Interviewer: The surface this nanobody covers is a patch of helix, strand and loop on a bacterial SCP2 domain-containing protein.

The target sequence is: MPATLSLVDYFSVALPNILRQRAQHATAAGVNIRFVVTGRGGGTWTLRLRPPSACVVQGAEWKADLIVSITVPQMRHMLAGTFDARRAIARGDIDLRGDVSLLKHVAFLLQAQNPAGQTAQAL

The starting nanobody is: QVQLQESGGGLVQAGGSLRLSCAVSGITFSDVGMYWYRQAPGKQRELVAIITEKGRANYADSAKGRFTISRDNTKNTVYLQMDNLKPEDTAVYYCNADAGGVDYWGQGTQVTVSS

In silico complex, binder last:
């Protein structure tokens, strides 16, 4: 993913395309996951990962089973494959609220975004 | 060398309690967050709880309200207090740390909850 891609373009274009390409996994999760990305160029997006189809909606109107709060620079590093998410979680640099067992679904989506970054660091 | 050693597992009746401990050596304990995972026979390993370096806790919904993760930096130990245990909590429980980009795992401790 190019380092210059805006987060708005990621959540409005790139991520919805990933969800369609991975529809079976994305809808099978049966949950909603929210990203709260703080700072200039950020925003709030909720991923609906349940039947009949997975999608991304702006804002927080949908209930979220897991909320991930991170900064714009952190999110950009994560998308570029240069972010150690487990270390950030351990240090408290990322705020998590809700069901942390759902982090495996975040890891799945990040792996789909950067297939060359297949690592043993599954959440 | 880094070592993580779990203890406190065993057999308990449903509704009972157990306290798991994970003693950590070979790293600066105050500089790492700790994880508890569990794995039931025939199932994938699942994350149960997280405690950050500063002591903030997060839980899976299956554990929330029943399990409490805590740490004692003076004893280099992380704990998992498990209350109101259910048969579906039967699993091997593992503590885990990520230090210096390397994952460290304990040997696991068996928890068996009888109905």
């Amino acid at each position: 993913m190019p380092a210059t891609l805006s987060l708005v373009d990621y959540f409005s274009v790139a991520l919805p395309n990933i969800l369609r390409q991975r529809a079976q996994h994305a809808t099978a999760a049966g949950v909603n996951i929210r990203f709260v990305v703080t700072g200039r160029g950020g925003g709030t997006w909720t991923l609906r990962l349940r039947p009949p189809s997975a999608c991304v909606v702006q804002g927080a109107e949908w209930k979220a089973d897991l909320i991930v709060s991170i900064t714009v620079p952190q999110m950009r590093h994560m998308l570029a494959g240069t972010f150690d998410a487990r270390r950030a979680i351990a240090r408290g640099d990322i705020d998590l609220r809700g069901d942390v067992s759902l982090l495996k679904h975040v890891a799945f989506l990040l792996q789909a975004q950067n297939p060359a970054g297949q690592t043993a660091q599954a959440l | 060398q880094v070592q993580l050693q779990e203890s406190g597992g065993g057999l308990v009746q449903a509704g009972g309690s157990l306290r798991l401990s994970c003693a950590v050596s070979g790293i600066t304990f105050s500089d790492v967050g700790m994880y508890w995972y569990r794995q039931a026979p025939g199932k994938q390993r699942e994350l149960v709880a997280i405690i950050t370096e500063k002591g903030r806790a997060n839980y899976a919904d299956s554990a929330k309200g029943r399990f409490t993760i805590s740490r004692d930096n003076t004893k280099n130990t992380v704990y998992l207090q498990m209350d109101n245990l259910k048969p579906e909590d039967t699993a091997v429980y593992y503590c885990n740390a990520d230090a210096g980009g390397v994952d460290y795992w304990g040997q696991g401790t068996q928890v068996t909850v009888s109905s």

How do they meet?

Designer: All structures and outcomes here are computed, with none measured. Numbering runs sequentially along each chain, without an antibody scheme. The binder's CDR2 and nearby framework lie along target residues I89 to V100, while CDR1 and CDR3 gather around target R86.

Interviewer: Is the nanobody a worse binder after Y59N+D98E?

Designer: Yes, it is predicted to bind worse, so the start remains our baseline. In CDR2, N59 keeps the backbone hydrogen bond to target V100. In CDR3, E98 rests against target R86 but still puts negative charge near target D84. A hydrogen bond to R86 also passes from binder Y37 to Y35. Neither substitution can be blamed separately.

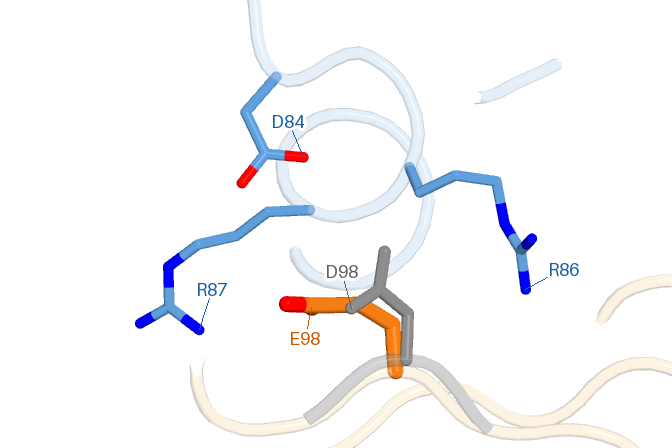
D98E beside target D84, R86 and R87, with the old side chain gray, the new one orange and target residues blue. Here and below, any dashes link polar atoms that lie close in one sampled model; the text counts only contacts that most of the models share.

Interviewer: I'm tempted to drop Y59H. Would that mean missing a better binder?

Designer: No, drop it; predicted binding declines. Histidine loses the backbone hydrogen bond to target V100 and only grazes target G98, D99 and V100. The missing bond may contribute to the decline.

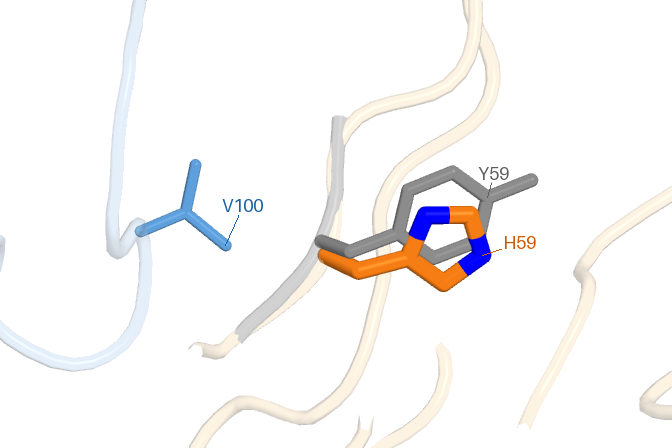
Y59H beside target V100.

Interviewer: Does Y59D hurt binding?

Designer: Yes, it hurts predicted binding badly. The backbone bond to target V100 survives, and binder T52 gains contact with target A90, so the contacts don't explain the loss. A small, charged side chain may be a poor replacement for a largely nonpolar ring here.

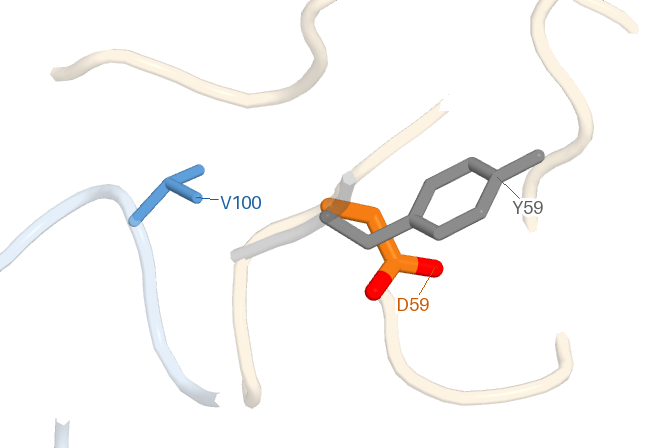
Y59D beside target V100.

Interviewer: Assess whether N96I+D103Q damages binding to the target.

Designer: It does; modelled binding suffers greatly. In the baseline, both CDR3 residues hold target R86, N96 by a hydrogen bond and D103 by a salt bridge. The new design has no reliable pose. Isoleucine's side chain cannot hydrogen-bond and glutamine has no charge, so the arginine plausibly loses needed partners.

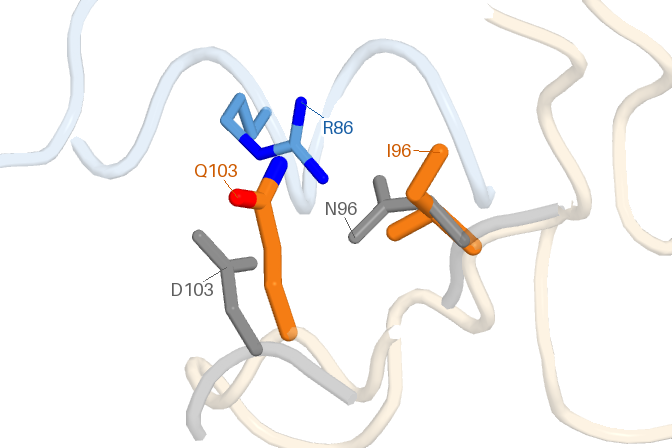
N96I+D103Q laid onto the baseline's pose, with target R86.

Interviewer: Is the nanobody worse than the baseline after N58Y?

Designer: No, it is predicted to bind better, and this becomes the baseline. In CDR2, asparagine hydrogen-bonds to the backbone of target L96 and touches target V100. Tyrosine gives up that bond and lies against both residues. Covering their nonpolar surface seems to outweigh this loss, along with that of binder R56's bond to the backbone of target G92.

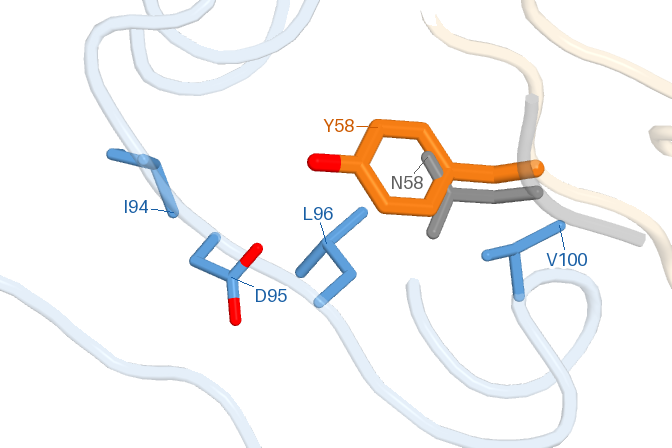
N58Y with target I94, D95, L96 and V100.

Interviewer: Would dropping G33W mean missing a better binder?

Designer: No, drop it; predicted binding falls sharply. This CDR1 glycine just brushes target A90, and with tryptophan the binder cannot be placed with confidence. There is probably no room for so large a ring.

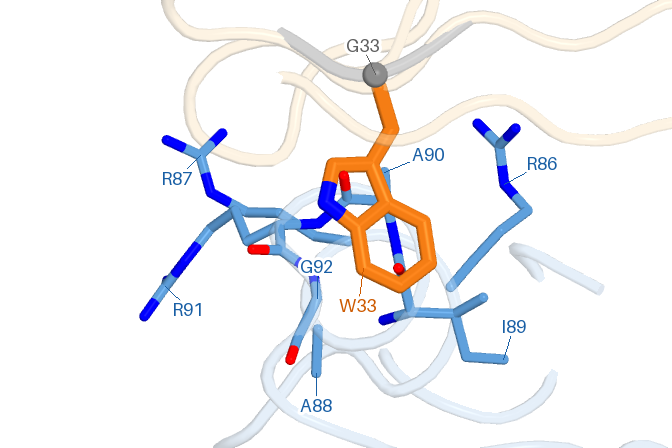
G33W laid onto the baseline's pose, with target R86 through G92.

Interviewer: Does E53I+D98Y hurt binding?

Designer: No, it helps in the prediction, and both join N58Y in the baseline. In CDR2, I53 keeps glutamate's backbone bond to target A90 and its contacts with A90 and R91. Binder Y98 gives up the salt bridge that D98 makes with target R86 in the N58Y design, but nestles against target D84, R86 and A122. Binder Y35 also gains a hydrogen bond to R86. Relieving repulsion from D84 may contribute, though neither substitution is seen alone.

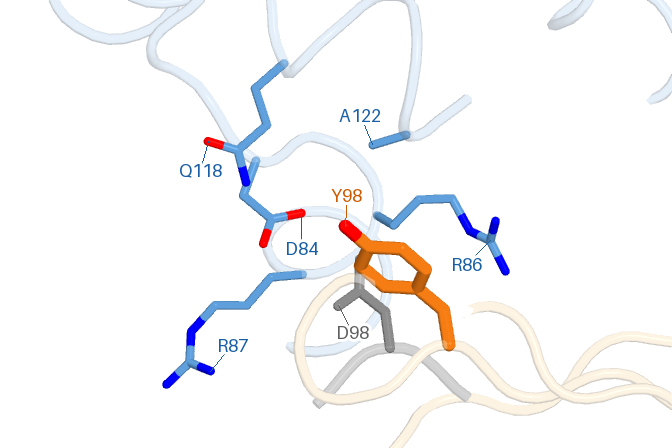
D98Y with target D84, R86, R87, Q118 and A122.

Interviewer: Assess whether Y59L damages binding.

Designer: It doesn't; computed binding is stable, and the baseline stays. Leucine preserves the backbone bond to target V100, which suggests that nonpolar bulk can serve here without an aromatic ring.

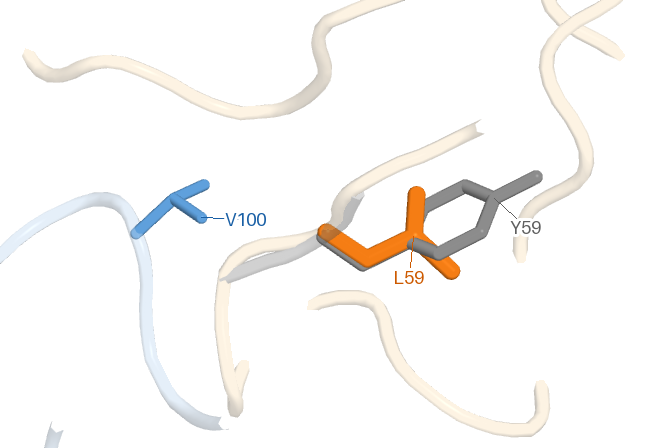
Y59L beside target V100.

Interviewer: Is the binder worse after G33D+T52S?

Designer: Yes, it is predicted to be far worse. In the baseline, binder G33 skims target A90 and T52 in CDR2 leans on it, whereas this design finds no dependable pose. Aspartate may crowd a charge into a tight space, while serine removes a methyl group, but their effects can't be separated.

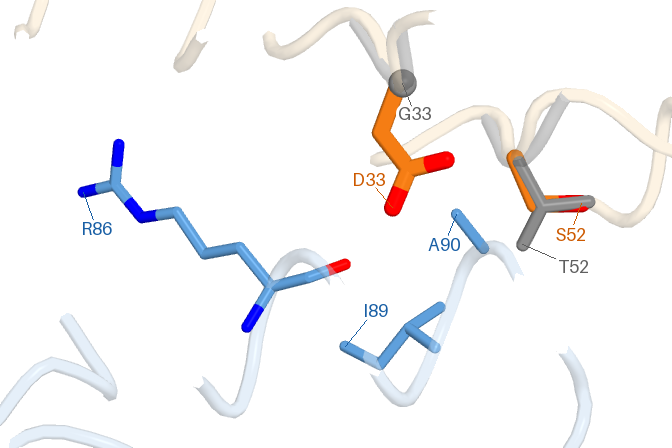
G33D+T52S with target R86, I89 and A90.

Interviewer: I'm tempted to drop Y35F. Would I miss a better binder?

Designer: No, it is expected to bind about the same, so tyrosine stays. Without its hydroxyl, this CDR1 ring loses the hydrogen bond to target R86 but still lies against it, and also meets target A90 and L123. Binder T52 gains contact with target G92, while binder I53 loses its packing against A90. These shifts may offset one another.

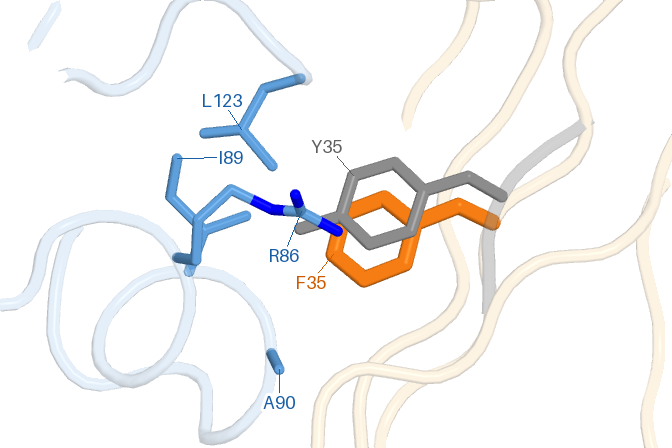
Y35F with target R86, I89, A90 and L123.

Interviewer: Does T52D+Y58T hurt binding?

Designer: Yes, it hurts modelled binding. Binder D52 still touches target A90, and binder T58 still touches target L96 and V100, so the contacts alone give no reason. Threonine probably covers less nonpolar surface than tyrosine, and aspartate may be costly to bury beside alanine.

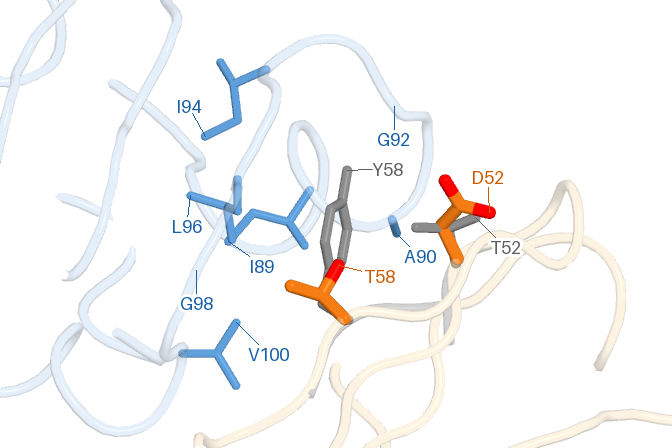
T52D+Y58T with target residues including A90, L96 and V100.

Interviewer: Assess whether G33R+Y98W damages binding.

Designer: It does; predicted binding suffers severely, and no trustworthy pose emerges. A long, charged arginine replaces the glycine beside target A90, and a larger ring replaces the tyrosine lying against target D84, R86 and A122. Crowding at binder position 33 would agree with G33W, though the tryptophan at 98 could also contribute.

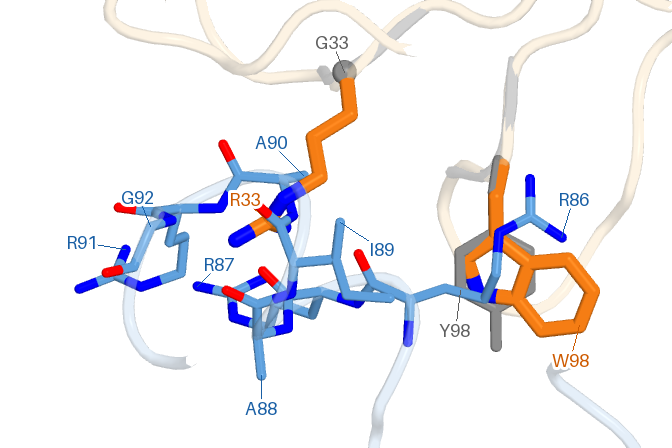
G33R+Y98W laid onto the baseline's pose, with target R86 through G92.

Interviewer: Is the nanobody a worse binder after Y35N?

Designer: No, it is predicted to bind about the same, and the baseline is unchanged. Asparagine hardly reaches target R86, losing both tyrosine's hydrogen bond and its packing. Together with Y35F, this suggests those contacts are dispensable.

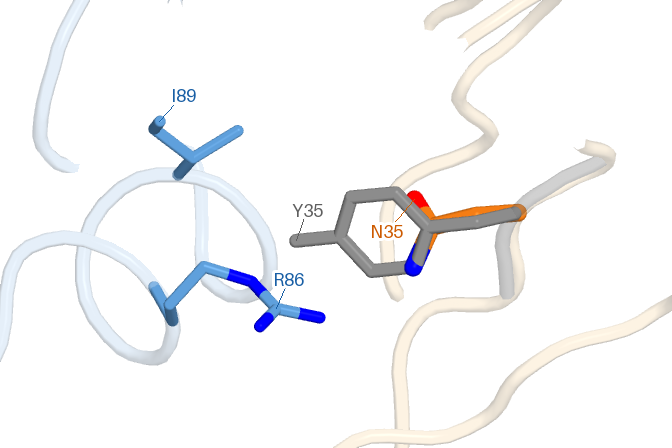
Y35N with target R86 and I89.

Interviewer: If I leave out I53L+Y59F, do I miss a better binder?

Designer: No, computed binding is about level, so neither is carried forward. Like isoleucine, binder L53 makes the backbone bond to target A90 and rests against A90 and R91. Binder F59 retains the backbone bond to target V100. Both substitutions conserve size and nonpolar character, and the tyrosine hydroxyl appears unnecessary, as Y59L also suggests.

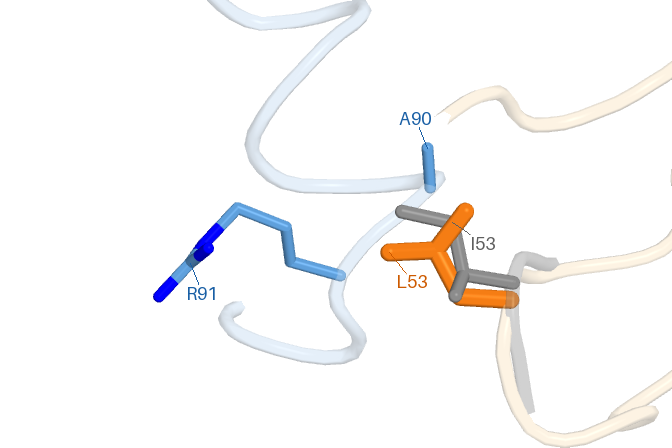
I53L beside target A90 and R91.

Interviewer: Does I50L+Y58A hurt binding?

Designer: Yes, it hurts predicted binding. In CDR2, L50 keeps isoleucine's contacts with target I89 and V100, but binder A58 scarcely reaches target L96 and V100, which tyrosine covers. Uncovering that nonpolar patch is a likely cause, consistent with the gain from N58Y, although leucine's different branching may matter too.

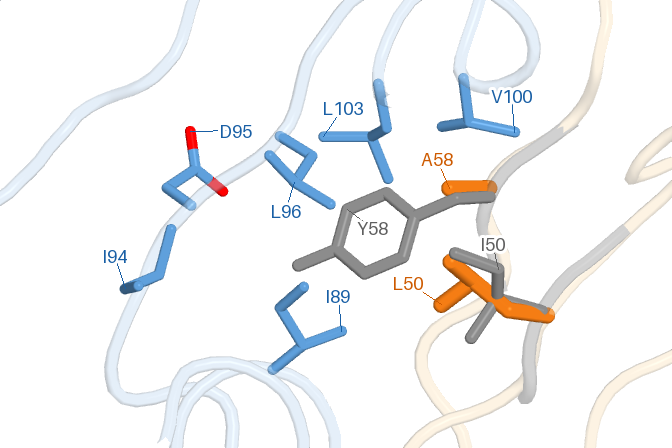
I50L+Y58A with target residues including I89, L96 and V100.

Interviewer: Assess whether G33N+Y58W damages binding to the target.

Designer: It does; modelled binding drops steeply, and the nanobody sits in a different pose. Binder position 33 leaves target A90 for target V13, and position 58 leaves target L96 and V100 for target L5. A side chain at 33 may again obstruct the original fit, so this says little about tryptophan at 58 by itself.

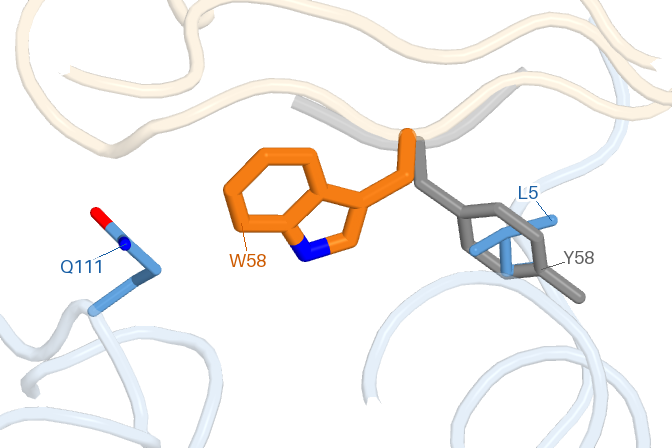
Y58W with target L5 and Q111, with the baseline binder laid onto the new pose.

Interviewer: Is the binder worse than the baseline after I50D+Y59M?

Designer: Yes, it is expected to bind far worse, and its placement becomes uncertain. In the baseline, binder I50 presses against target I89 and V100, and binder Y59 bonds to V100 through its backbone. Burying aspartate against those nonpolar residues is the likelier problem, since position 59 accepts leucine and phenylalanine, but methionine isn't seen alone.

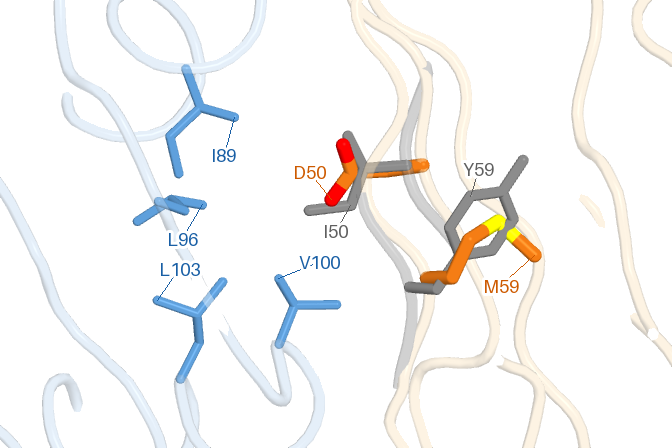
I50D+Y59M laid onto the baseline's pose, with target I89, L96, V100 and L103.

Interviewer: Which design comes out best overall?

Designer: The one carrying E53I+N58Y+D98Y. It is predicted to bind far better than the start, with a confidently modelled interface.

Its sequence is: QVQLQESGGGLVQAGGSLRLSCAVSGITFSDVGMYWYRQAPGKQRELVAIITIKGRAYYADSAKGRFTISRDNTKNTVYLQMDNLKPEDTAVYYCNAYAGGVDYWGQGTQVTVSS

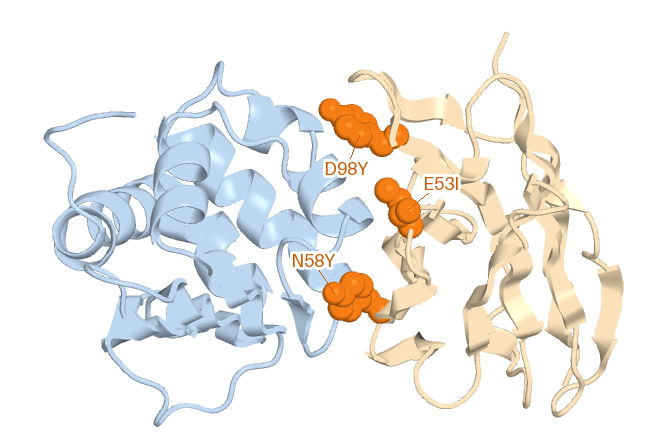
The final complex, with the target pale blue, the binder pale orange and the side chains of E53I+N58Y+D98Y as orange spheres.

Interviewer: What does this target want from a binder?

Designer: The predictions favor nonpolar cover over target I89, L96 and V100, supplied by binder L47, I50 and Y58, with the clearest evidence for tyrosine at 58. On either side, binder positions 53 and 59 make backbone bonds to target A90 and V100. Isoleucine or leucine suits 53, and tyrosine, phenylalanine or leucine suits 59.

Around target R86, they favor keeping the hydrogen bond and salt bridge from binder N96 and D103, judged as a pair. Tyrosine at binder position 98, introduced together with I53, is preferred to an acid near target D84. Binder position 35 is forgiving.

They also favor leaving binder G33 alone, since every design with a side chain there fares far worse, though only tryptophan is seen by itself. Avoid asparagine, histidine and especially aspartate at 59. On the weaker evidence of paired substitutions, also avoid small side chains at 58 and negative charge at 50 or 52.